# Shaping an antibody against a SnoaL-like protein

The target, a SnoaL-like protein from Microbacterium agarici: MEINLPSDCGNAPRTIIVGEFVAKWAQGESDAVAEWLADEARWSIVGEGTHLGPRGSREAIPRITAERLDVLSIVAHGRFASCDGYLEAGTTRIAFSHVFRFAGASKSAKVAELRTYLVQTS

The starting antibody Fv: VH: EVQLLESGGGLVRPGGSLRLSCAASEFTFDDYEMVWVRQAPGKGLEWVSAISYDGSNTYYADSVKSRFTISRDNSKNTLYLQMNSLRAEDTAVYYCARDKGPRSDASDLWGRGTLVTVSS VL: QSVLTQPPSVSAAPGQKVAVSCSGSSSNIGGTYVSWYQQLPGTAPKLLIYDNKPASSGIPDRFSGSKSGTSATLGITGLQTGDEADYYCGTSTVLPRQEVFGGGTRLTVL

Backbone model:
């Protein structure tokens, strides 16, 4: 998979964590993603379903068999973060946005809530 | 050997209800998403419904939405399909199947099916 | 109408080869893995091909898959009379989650 992360979002620990999380998510590495989820995490794929706890990652990874991830932006503030971008497989393109709520403001806090918005653009 | 065994099929009148069961054996049932697929006599395969490994998310084909309810009991290794407001077009063999894994909705284990006939 | 389009039938002689096509869209085949199922007369479907390869070690290498754009193809070489069956392509939609099948192709070995 080709992975393109934004270069202008800084080096804050939470920005780096979100970049790694979304890259593992795009690659379908559910075990790696699960390591960041709190025990009672709620991960909503908006309009499709809500996946609970670290095991919920097994169903929250993308259905698209992407060859390319482009992350356009990563924004973090306090216990919140967001990112957006595209997944591509051949002529199929999915735009995404993730909105994270961490369990606390510390850099080691796990994800307590995550909302993922997906839109097919081609 | 790993197995899925459907039961509960039969003859029912239009507007009636029926509950299908699928007993699983020889694999860790709660590791897998489960599906129902049906096949009308002389016709092709039609996906009906799917349920997540822990039962927390359910998915339905538009043709059965609101009338059918998929569920599972992981302590009994059993998948269910509650079918209400049955119509003649619901007449089919209903297969229970196991999905292969994450990113894959391919069904790698199938039961032998149970026949549901909806007729006046 | 099936979401995925397959020819209703194909035929070839024993020992020959045949291809079964499956046409979809960017909403399904274009962005997801494709599966192929064999249904022998009077039996349940069996997963034959997943991601263009035999789904298990019990399936002969003479069965193969390929995918180009929004279309998939099942290839069968060295045809045997025991290969007479209905063949279905399957996949999921990218969004929302729906599982879809082709209408099926009846293979006759003449």
């Amino acid at each position: 998979m080709e992975i393109n992360l934004p270069s202008d979002c800084g080096n804050a620990p939470r920005t780096i964590i979100v970049g790694e999380f979304v890259a593992k998510w795009a690659q379908g590495e559910s075990d790696a993603v699960a390591e960041w989820l709190a025990d009672e995490a709620r991960w909503s794929i908006v309009g499709e379903g809500t996946h609970l706890g670290p095991r919920g990652s097994r169903e929250a990874i993308p259905r698209i068999t992407a060859e390319r991830l482009d992350v356009l932006s990563i924004v973090a503030h306090g216990r919140f973060a967001s990112c957006d971008g595209y997944l591509e497989a051949g002529t199929t393109r999915i735009a995404f946005s993730h909105v994270f709520r961490f369990a606390g403001a510390s850099k080691s806090a796990k994800v307590a809530e995550l909302r993922t918005y997906l839109v097919q653009t081609s | 050997e790993v197995q899925l065994l459907e039961s509960g099929g039969g003859l029912v009148r239009p507007g009636g209800s029926l509950r299908l069961s699928c007993a699983a054996s020889e694999f860790t049932f709660d590791d897998y998403e489960m599906v129902w697929v049906r096949q009308a006599p002389g016709k092709g395969l039609e996906w009906v419904s799917a349920i997540s490994y822990d039962g927390s998310n359910t998915y339905y084909a538009d043709s059965v939405k609101s009338r059918f309810t998929i569920s599972r009991d992981n302590s009994k290794n059993t998948l269910y399909l509650q079918m209400n407001s049955l119509r003649a077009e619901d007449t089919a063999v209903y297969y229970c199947a196991r999905d292969k894994g994450p990113r894959s909705d391919a069904s790698d284990l199938w039961g032998r099916g149970t026949l549901v006939t909806v007729s006046s | 109408q099936s979401v995925l389009t397959q020819p209703p039938s194909v035929s070839a002689a024993p020992g020959q080869k045949v291809a079964v096509s499956c046409s979809g869209s960017s909403s399904n085949i274009g962005g997801t893995y494709v599966s192929w199922y064999q249904q022998l007369p009077g039996t349940a479907p069996k997963l034959l091909i997943y991601d263009n390869k035999p789904a298990s070690s019990g399936i002969p290498d003479r069965f193969s898959g390929s995918k180009s754009g929004t279309s998939a193809t099942l290839g069968i070489t060295g045809l045997q009379t025991g290969d007479e069956a209905d063949y279905y392509c399957g996949t999921s939609t990218v969004l929302p989650r729906q599982e879809v099948f082709g209408g099926g192709t009846r293979l006759t070995v003449l």

At the site, the heavy chain meets target R55, R58 and E59 in a helix and T50 and H51 in a strand. The light chain lies against strand residues I94, L118 and V119, and both chains reach the loop from I61 to T65. Numbering is sequential along each chain, not by an antibody scheme. All structures and binding changes here are computed, not measured.

## 1. Light-chain V94P

Keep or toss? Toss; predicted binding worsens sharply. The CDR-L3 valine packs against target I94. Proline keeps that contact and adds target I64, but light-chain G31 loses a hydrogen bond to target T65. Proline's constrained backbone may distort the loop.

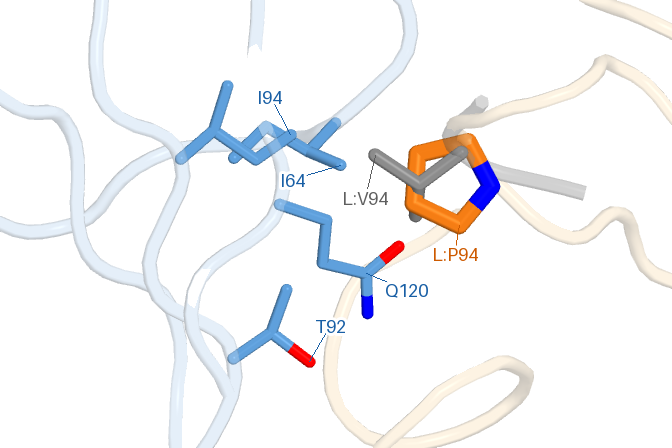
Light-chain V94P near target I64 and I94, with the old side chain gray, the new one orange and target residues blue. The close-ups each come from a single predicted structure, whose polar contacts are dashed; the text goes by what most predictions agree on, which may be fewer bonds.

## 2. Heavy-chain N57Y

True or false: this substitution costs binding. True; the predicted loss is large. In CDR-H2, asparagine hydrogen-bonds to target H51 and the T50 backbone. Tyrosine gives these up to lie along E48 through H51 and bond to the G49 backbone, while light-chain G31 loses its bonds to target T65. The strand seems to suit a compact polar group better.

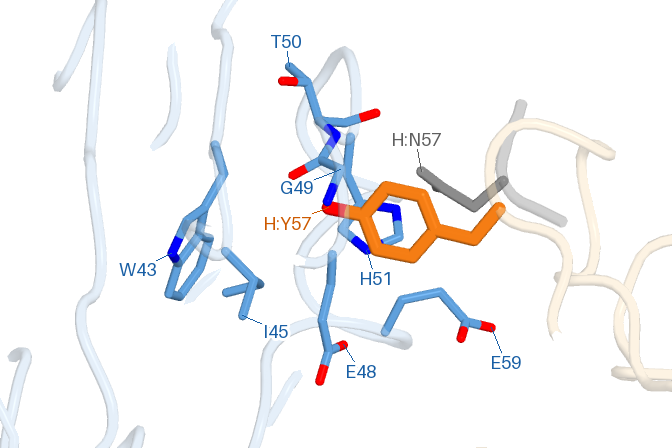
Heavy-chain N57Y beside target E48, G49, T50 and H51.

## 3. Light-chain T93E

Where does this mutant land relative to the best design so far? Above it in predicted binding, so the substitution is carried forward. Threonine only grazes target R63, whereas the backbones of light-chain E93 and V94 now hydrogen-bond to it. Heavy-chain D105 loses its salt bridge to R63, and heavy-chain R103 gains a bond to the target I64 backbone. Glutamate forms no salt bridge itself, so it may help by positioning CDR-L3 near the positive arginine.

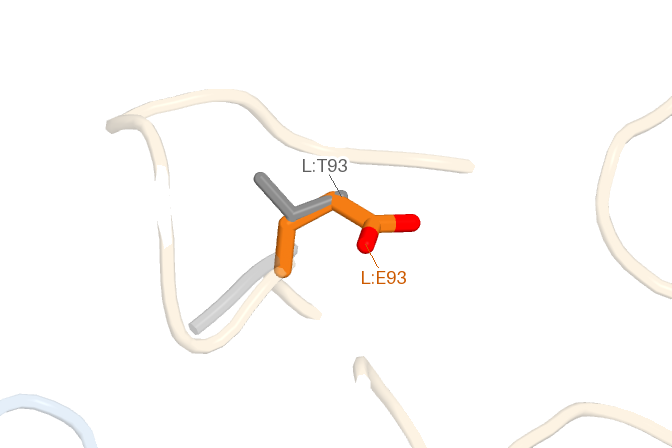
Light-chain T93E, with no target residue close enough to be drawn.

## 4. Light-chain V94P, alongside E93

Does the antibody attach better with proline in this new setting? No, it is predicted to attach far less well, and the model cannot place it reliably. Valine here both packs against target I94 and bonds to R63 through its backbone, an arrangement proline's ring may not allow.

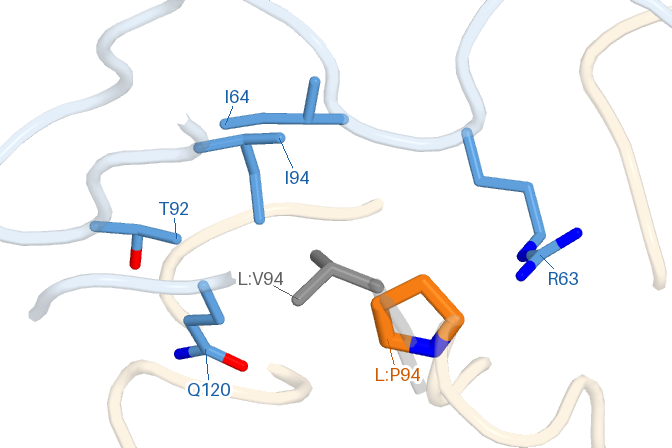
Light-chain V94P laid onto the earlier design's pose, near target R63, I64 and I94.

## 5. Heavy-chain P102L with light-chain S26F/S27N/P96I

Is this mutant worth making for tighter binding? No, it is expected to bind worse. Light-chain N27 gains a hydrogen bond to target Q120, and light-chain I96 a backbone bond to R63. However, heavy-chain position 102 stops packing against target R58, light-chain position 26 stops packing against T92, and light-chain G31 and Y33 loosen their hold on T65. No single substitution can be blamed.

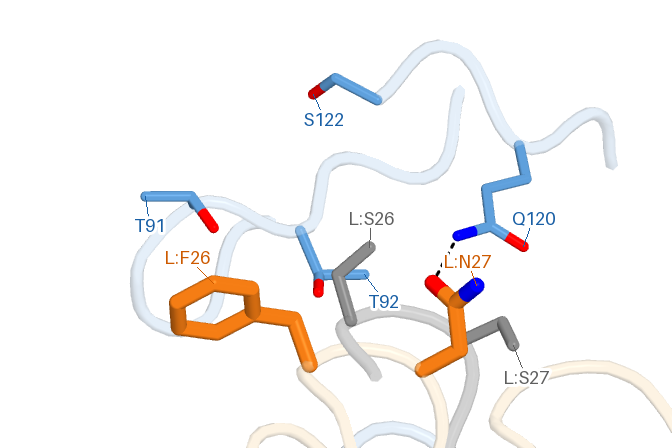
Light-chain S26F/S27N near target T92, Q120 and S122.

## 6. Heavy-chain E33V

Keep this one or toss it? Either; predicted binding is about the same, and glutamate stays. Valine in CDR-H1 replaces a close approach of like charges with packing against target E59. The apparent repulsion may have cost little.

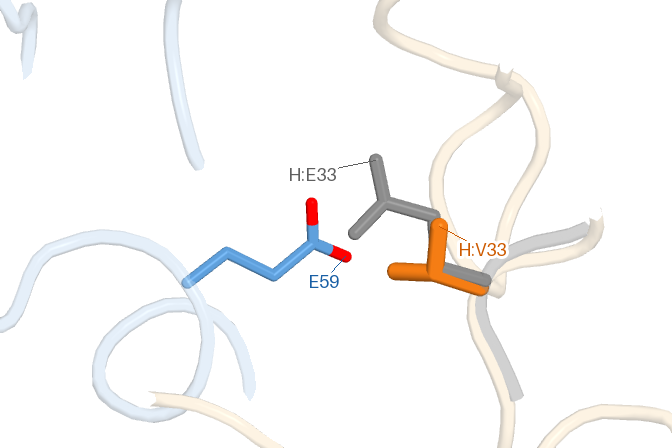
Heavy-chain E33V beside target E59.

## 7. Heavy-chain S52D/S56T with light-chain S27Y/G31N

True or false: these substitutions weaken binding. True; the prediction is far worse, with no dependable bound structure. The serines only brushed the target, while the CDR-L1 glycine bonded to the T65 backbone. Crowding there, or a new acid near target E59, could be responsible, but the effects cannot be separated.

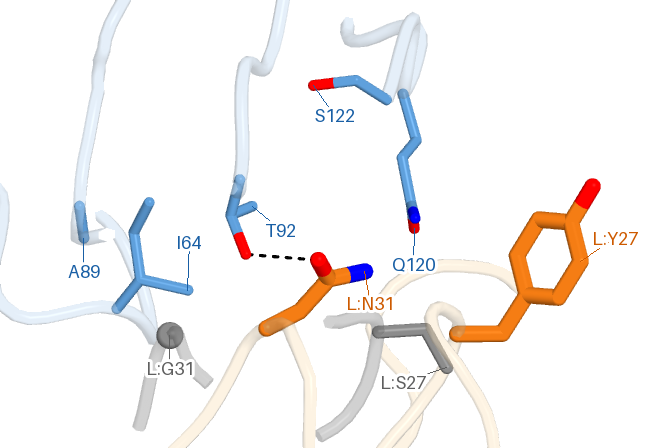
Light-chain S27Y/G31N near target I64, T92 and Q120.

## 8. Heavy-chain D31L

Where does this mutant fall against the best design so far? Below it in predicted binding. The CDR-H1 aspartate forms a salt bridge with target R55, whereas leucine makes only glancing contact with R55 and R58. This positive patch appears to want an acid.

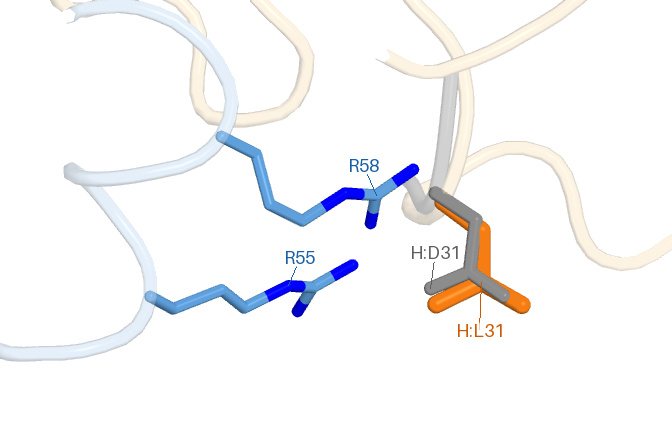
Heavy-chain D31L facing target R55 and R58.

## 9. Heavy-chain S52K

Does lysine make the antibody attach better? No, modelled binding is much weaker. The CDR-H2 serine scarcely reaches target E59, while lysine packs against it and forms a salt bridge. These favorable-looking contacts do not explain the decline.

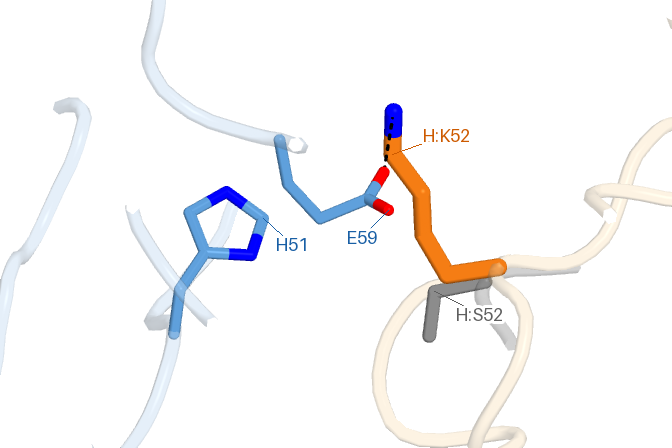
Heavy-chain S52K near target H51 and E59.

## 10. Heavy-chain D30N

Would this mutant be worth synthesizing for a tighter grip? Probably not; predicted binding looks unchanged, and aspartate stays. Both residues bond to target R55 through their backbone, which may explain why this charge is dispensable when its neighbor's seems to matter.

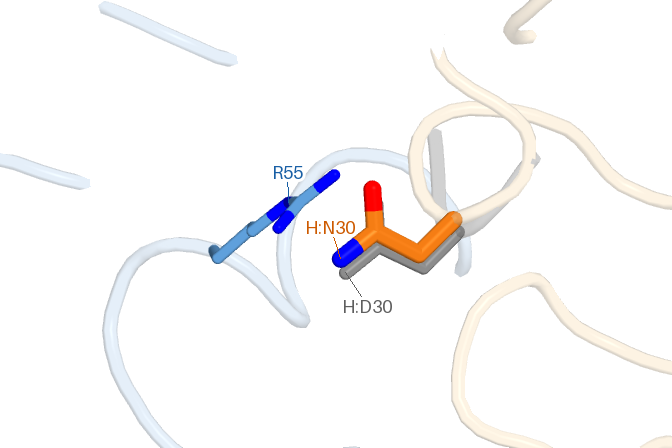
Heavy-chain D30N beside target R55.

## 11. Heavy-chain D30G/R103T with light-chain G31R/E93V

Keep the set or toss it? Toss; computed binding drops steeply, and the complex has no trustworthy arrangement. Heavy-chain R103, in CDR-H3, bonded to the backbones of target Q27, P62 and I64, a span threonine is probably too short to cover. The other replaced residues bonded to target R55, T65 and R63, so the cause may be shared.

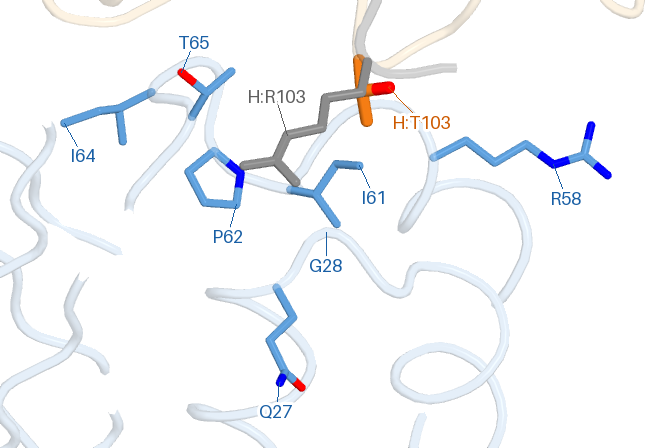
Heavy-chain R103T laid onto the earlier design's pose, near target Q27, I61, P62 and I64.

## 12. Light-chain E93G

True or false: removing this side chain costs binding. True, and heavily so in the model. Glycine loses the backbone bond to target R63, and light-chain G31 and Y33 lose their hold on target T65, although heavy-chain D105 regains its salt bridge. A more flexible CDR-L3 may unsettle neighboring CDR-L1.

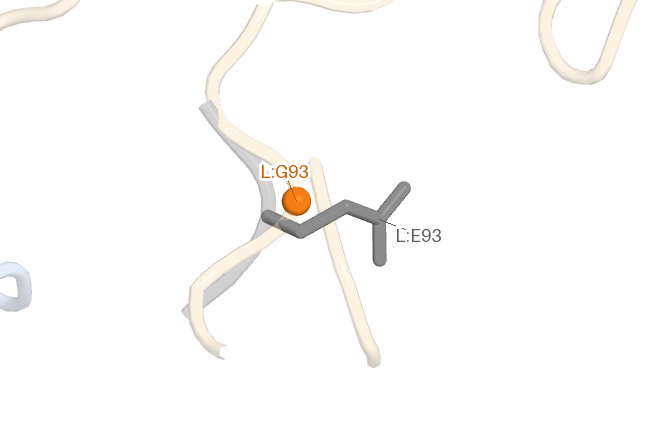
Light-chain E93G, with no target residue near enough to be shown.

## 13. Heavy-chain Y53H/D105W with light-chain S26H/E93D

How does this mutant compare with the best design so far? On par in predicted binding, so it is not adopted. Heavy-chain H53 keeps tyrosine's packing against target R55 and E59 and adds a hydrogen bond to E59. Heavy-chain W105 settles against target R63, light-chain H26 shifts its packing from target T92 to S122, and light-chain D93 preserves the backbone bond to R63. Gains and costs may cancel.

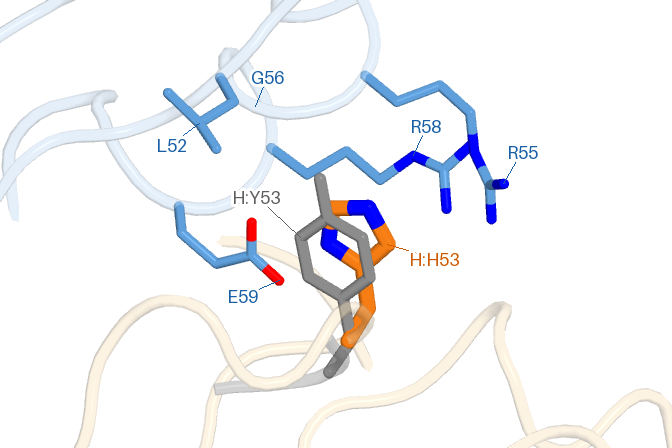
Heavy-chain Y53H near target R55, R58 and E59.

## 14. Heavy-chain E33A/K100P with light-chain G31A/T32N

Does the antibody hold on better after these substitutions? No, it is predicted to hold far less well. Neither new heavy-chain residue steadily contacts the target, and light-chain N32 only skims it. Light-chain A31 packs against target I64 and T92 but keeps only part of glycine's bonding to T65, and light-chain L95 leaves target I94. Altered loop shapes are a possible cause.

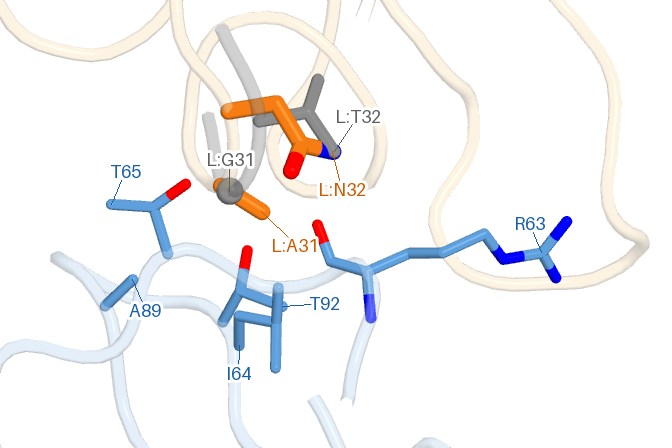
Light-chain G31A/T32N near target R63, I64, T65 and T92.

## 15. Light-chain L95Y

Is this mutant worth making to tighten binding? No, it is expected to bind much worse, and its placement on the target is uncertain. The CDR-L3 leucine fits against target I94, L118 and V119. Tyrosine is probably too long, or its tip too polar, for this hydrophobic patch.

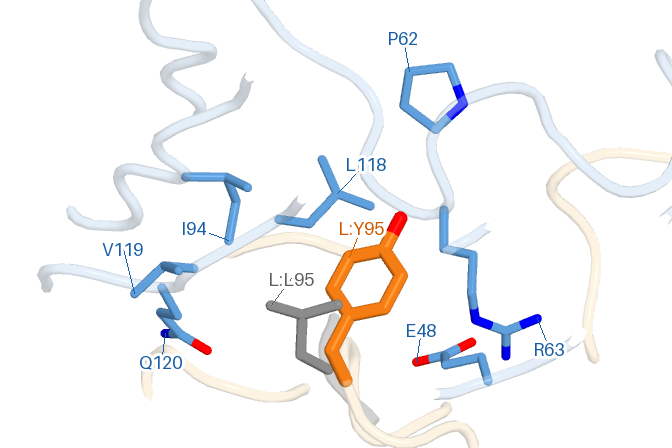
Light-chain L95Y near target I94, L118 and V119.

## 16. Heavy-chain Y53H with light-chain S27T/S92D/R97K

Keep or toss this combination? Keep; predicted binding improves. Heavy-chain H53 again adds a hydrogen bond to target E59. Light-chain D92 packs against target R63, which serine only grazed, placing an acid by its positive charge. Light-chain K97 retains arginine's backbone bond to target E48 and now packs against it, as does heavy-chain Y59. Light-chain T27, like the serine before it, hardly meets target Q120. The gain belongs to the set, since no member was tested alone.

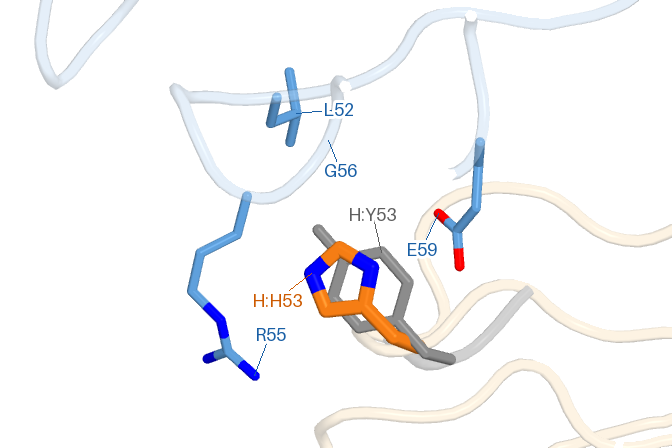
Heavy-chain Y53H beside target R55 and E59.

## The resulting design

The best design overall carries heavy-chain Y53H and light-chain S27T/S92D/T93E/R97K. It is predicted to bind better than the start, with a confidently modelled interface.

Its sequence: VH: EVQLLESGGGLVRPGGSLRLSCAASEFTFDDYEMVWVRQAPGKGLEWVSAISHDGSNTYYADSVKSRFTISRDNSKNTLYLQMNSLRAEDTAVYYCARDKGPRSDASDLWGRGTLVTVSS VL: QSVLTQPPSVSAAPGQKVAVSCSGSSTNIGGTYVSWYQQLPGTAPKLLIYDNKPASSGIPDRFSGSKSGTSATLGITGLQTGDEADYYCGTDEVLPKQEVFGGGTRLTVL

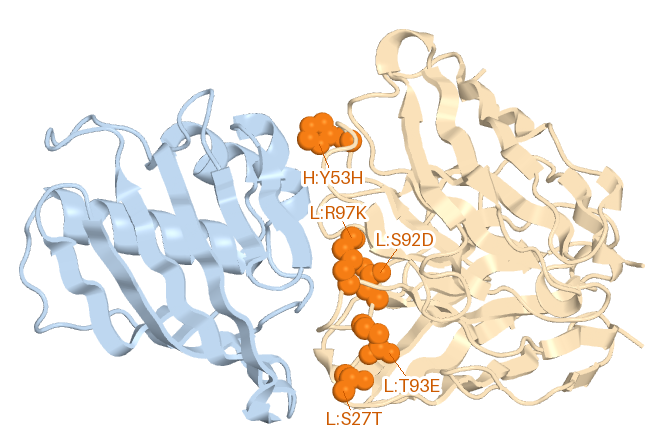
The whole final complex, with the target pale blue, the antibody pale orange and side chains that differ from the start as orange spheres.

## What this target wants

The predictions favor aliphatic side chains on the target's hydrophobic strands: light-chain V94 against I94, and L95 against I94, L118 and V119. Near target R63, they favor glutamate at light-chain 93, with aspartate tolerated in one combination. Light-chain G31 and Y33 hold target T65, and several weaker mutants loosen that hold. Every mutant replacing G31 fares badly, though always with other substitutions present.

On the heavy chain, the predictions favor an acid at 31 for target R55 and a compact hydrogen-bonding residue at 57 for T50 and H51. The long R103 side chain bonds to target backbone throughout, but is never tested alone. Heavy-chain H53 and light-chain D92 and K97 are supported only as part of a group, while heavy-chain 30 and 33 tolerate some change.

The predictions argue against proline at light-chain 94, glycine at light-chain 93, tyrosine at light-chain 95 or heavy-chain 57, leucine at heavy-chain 31 and lysine at heavy-chain 52, even where the substitution adds a contact.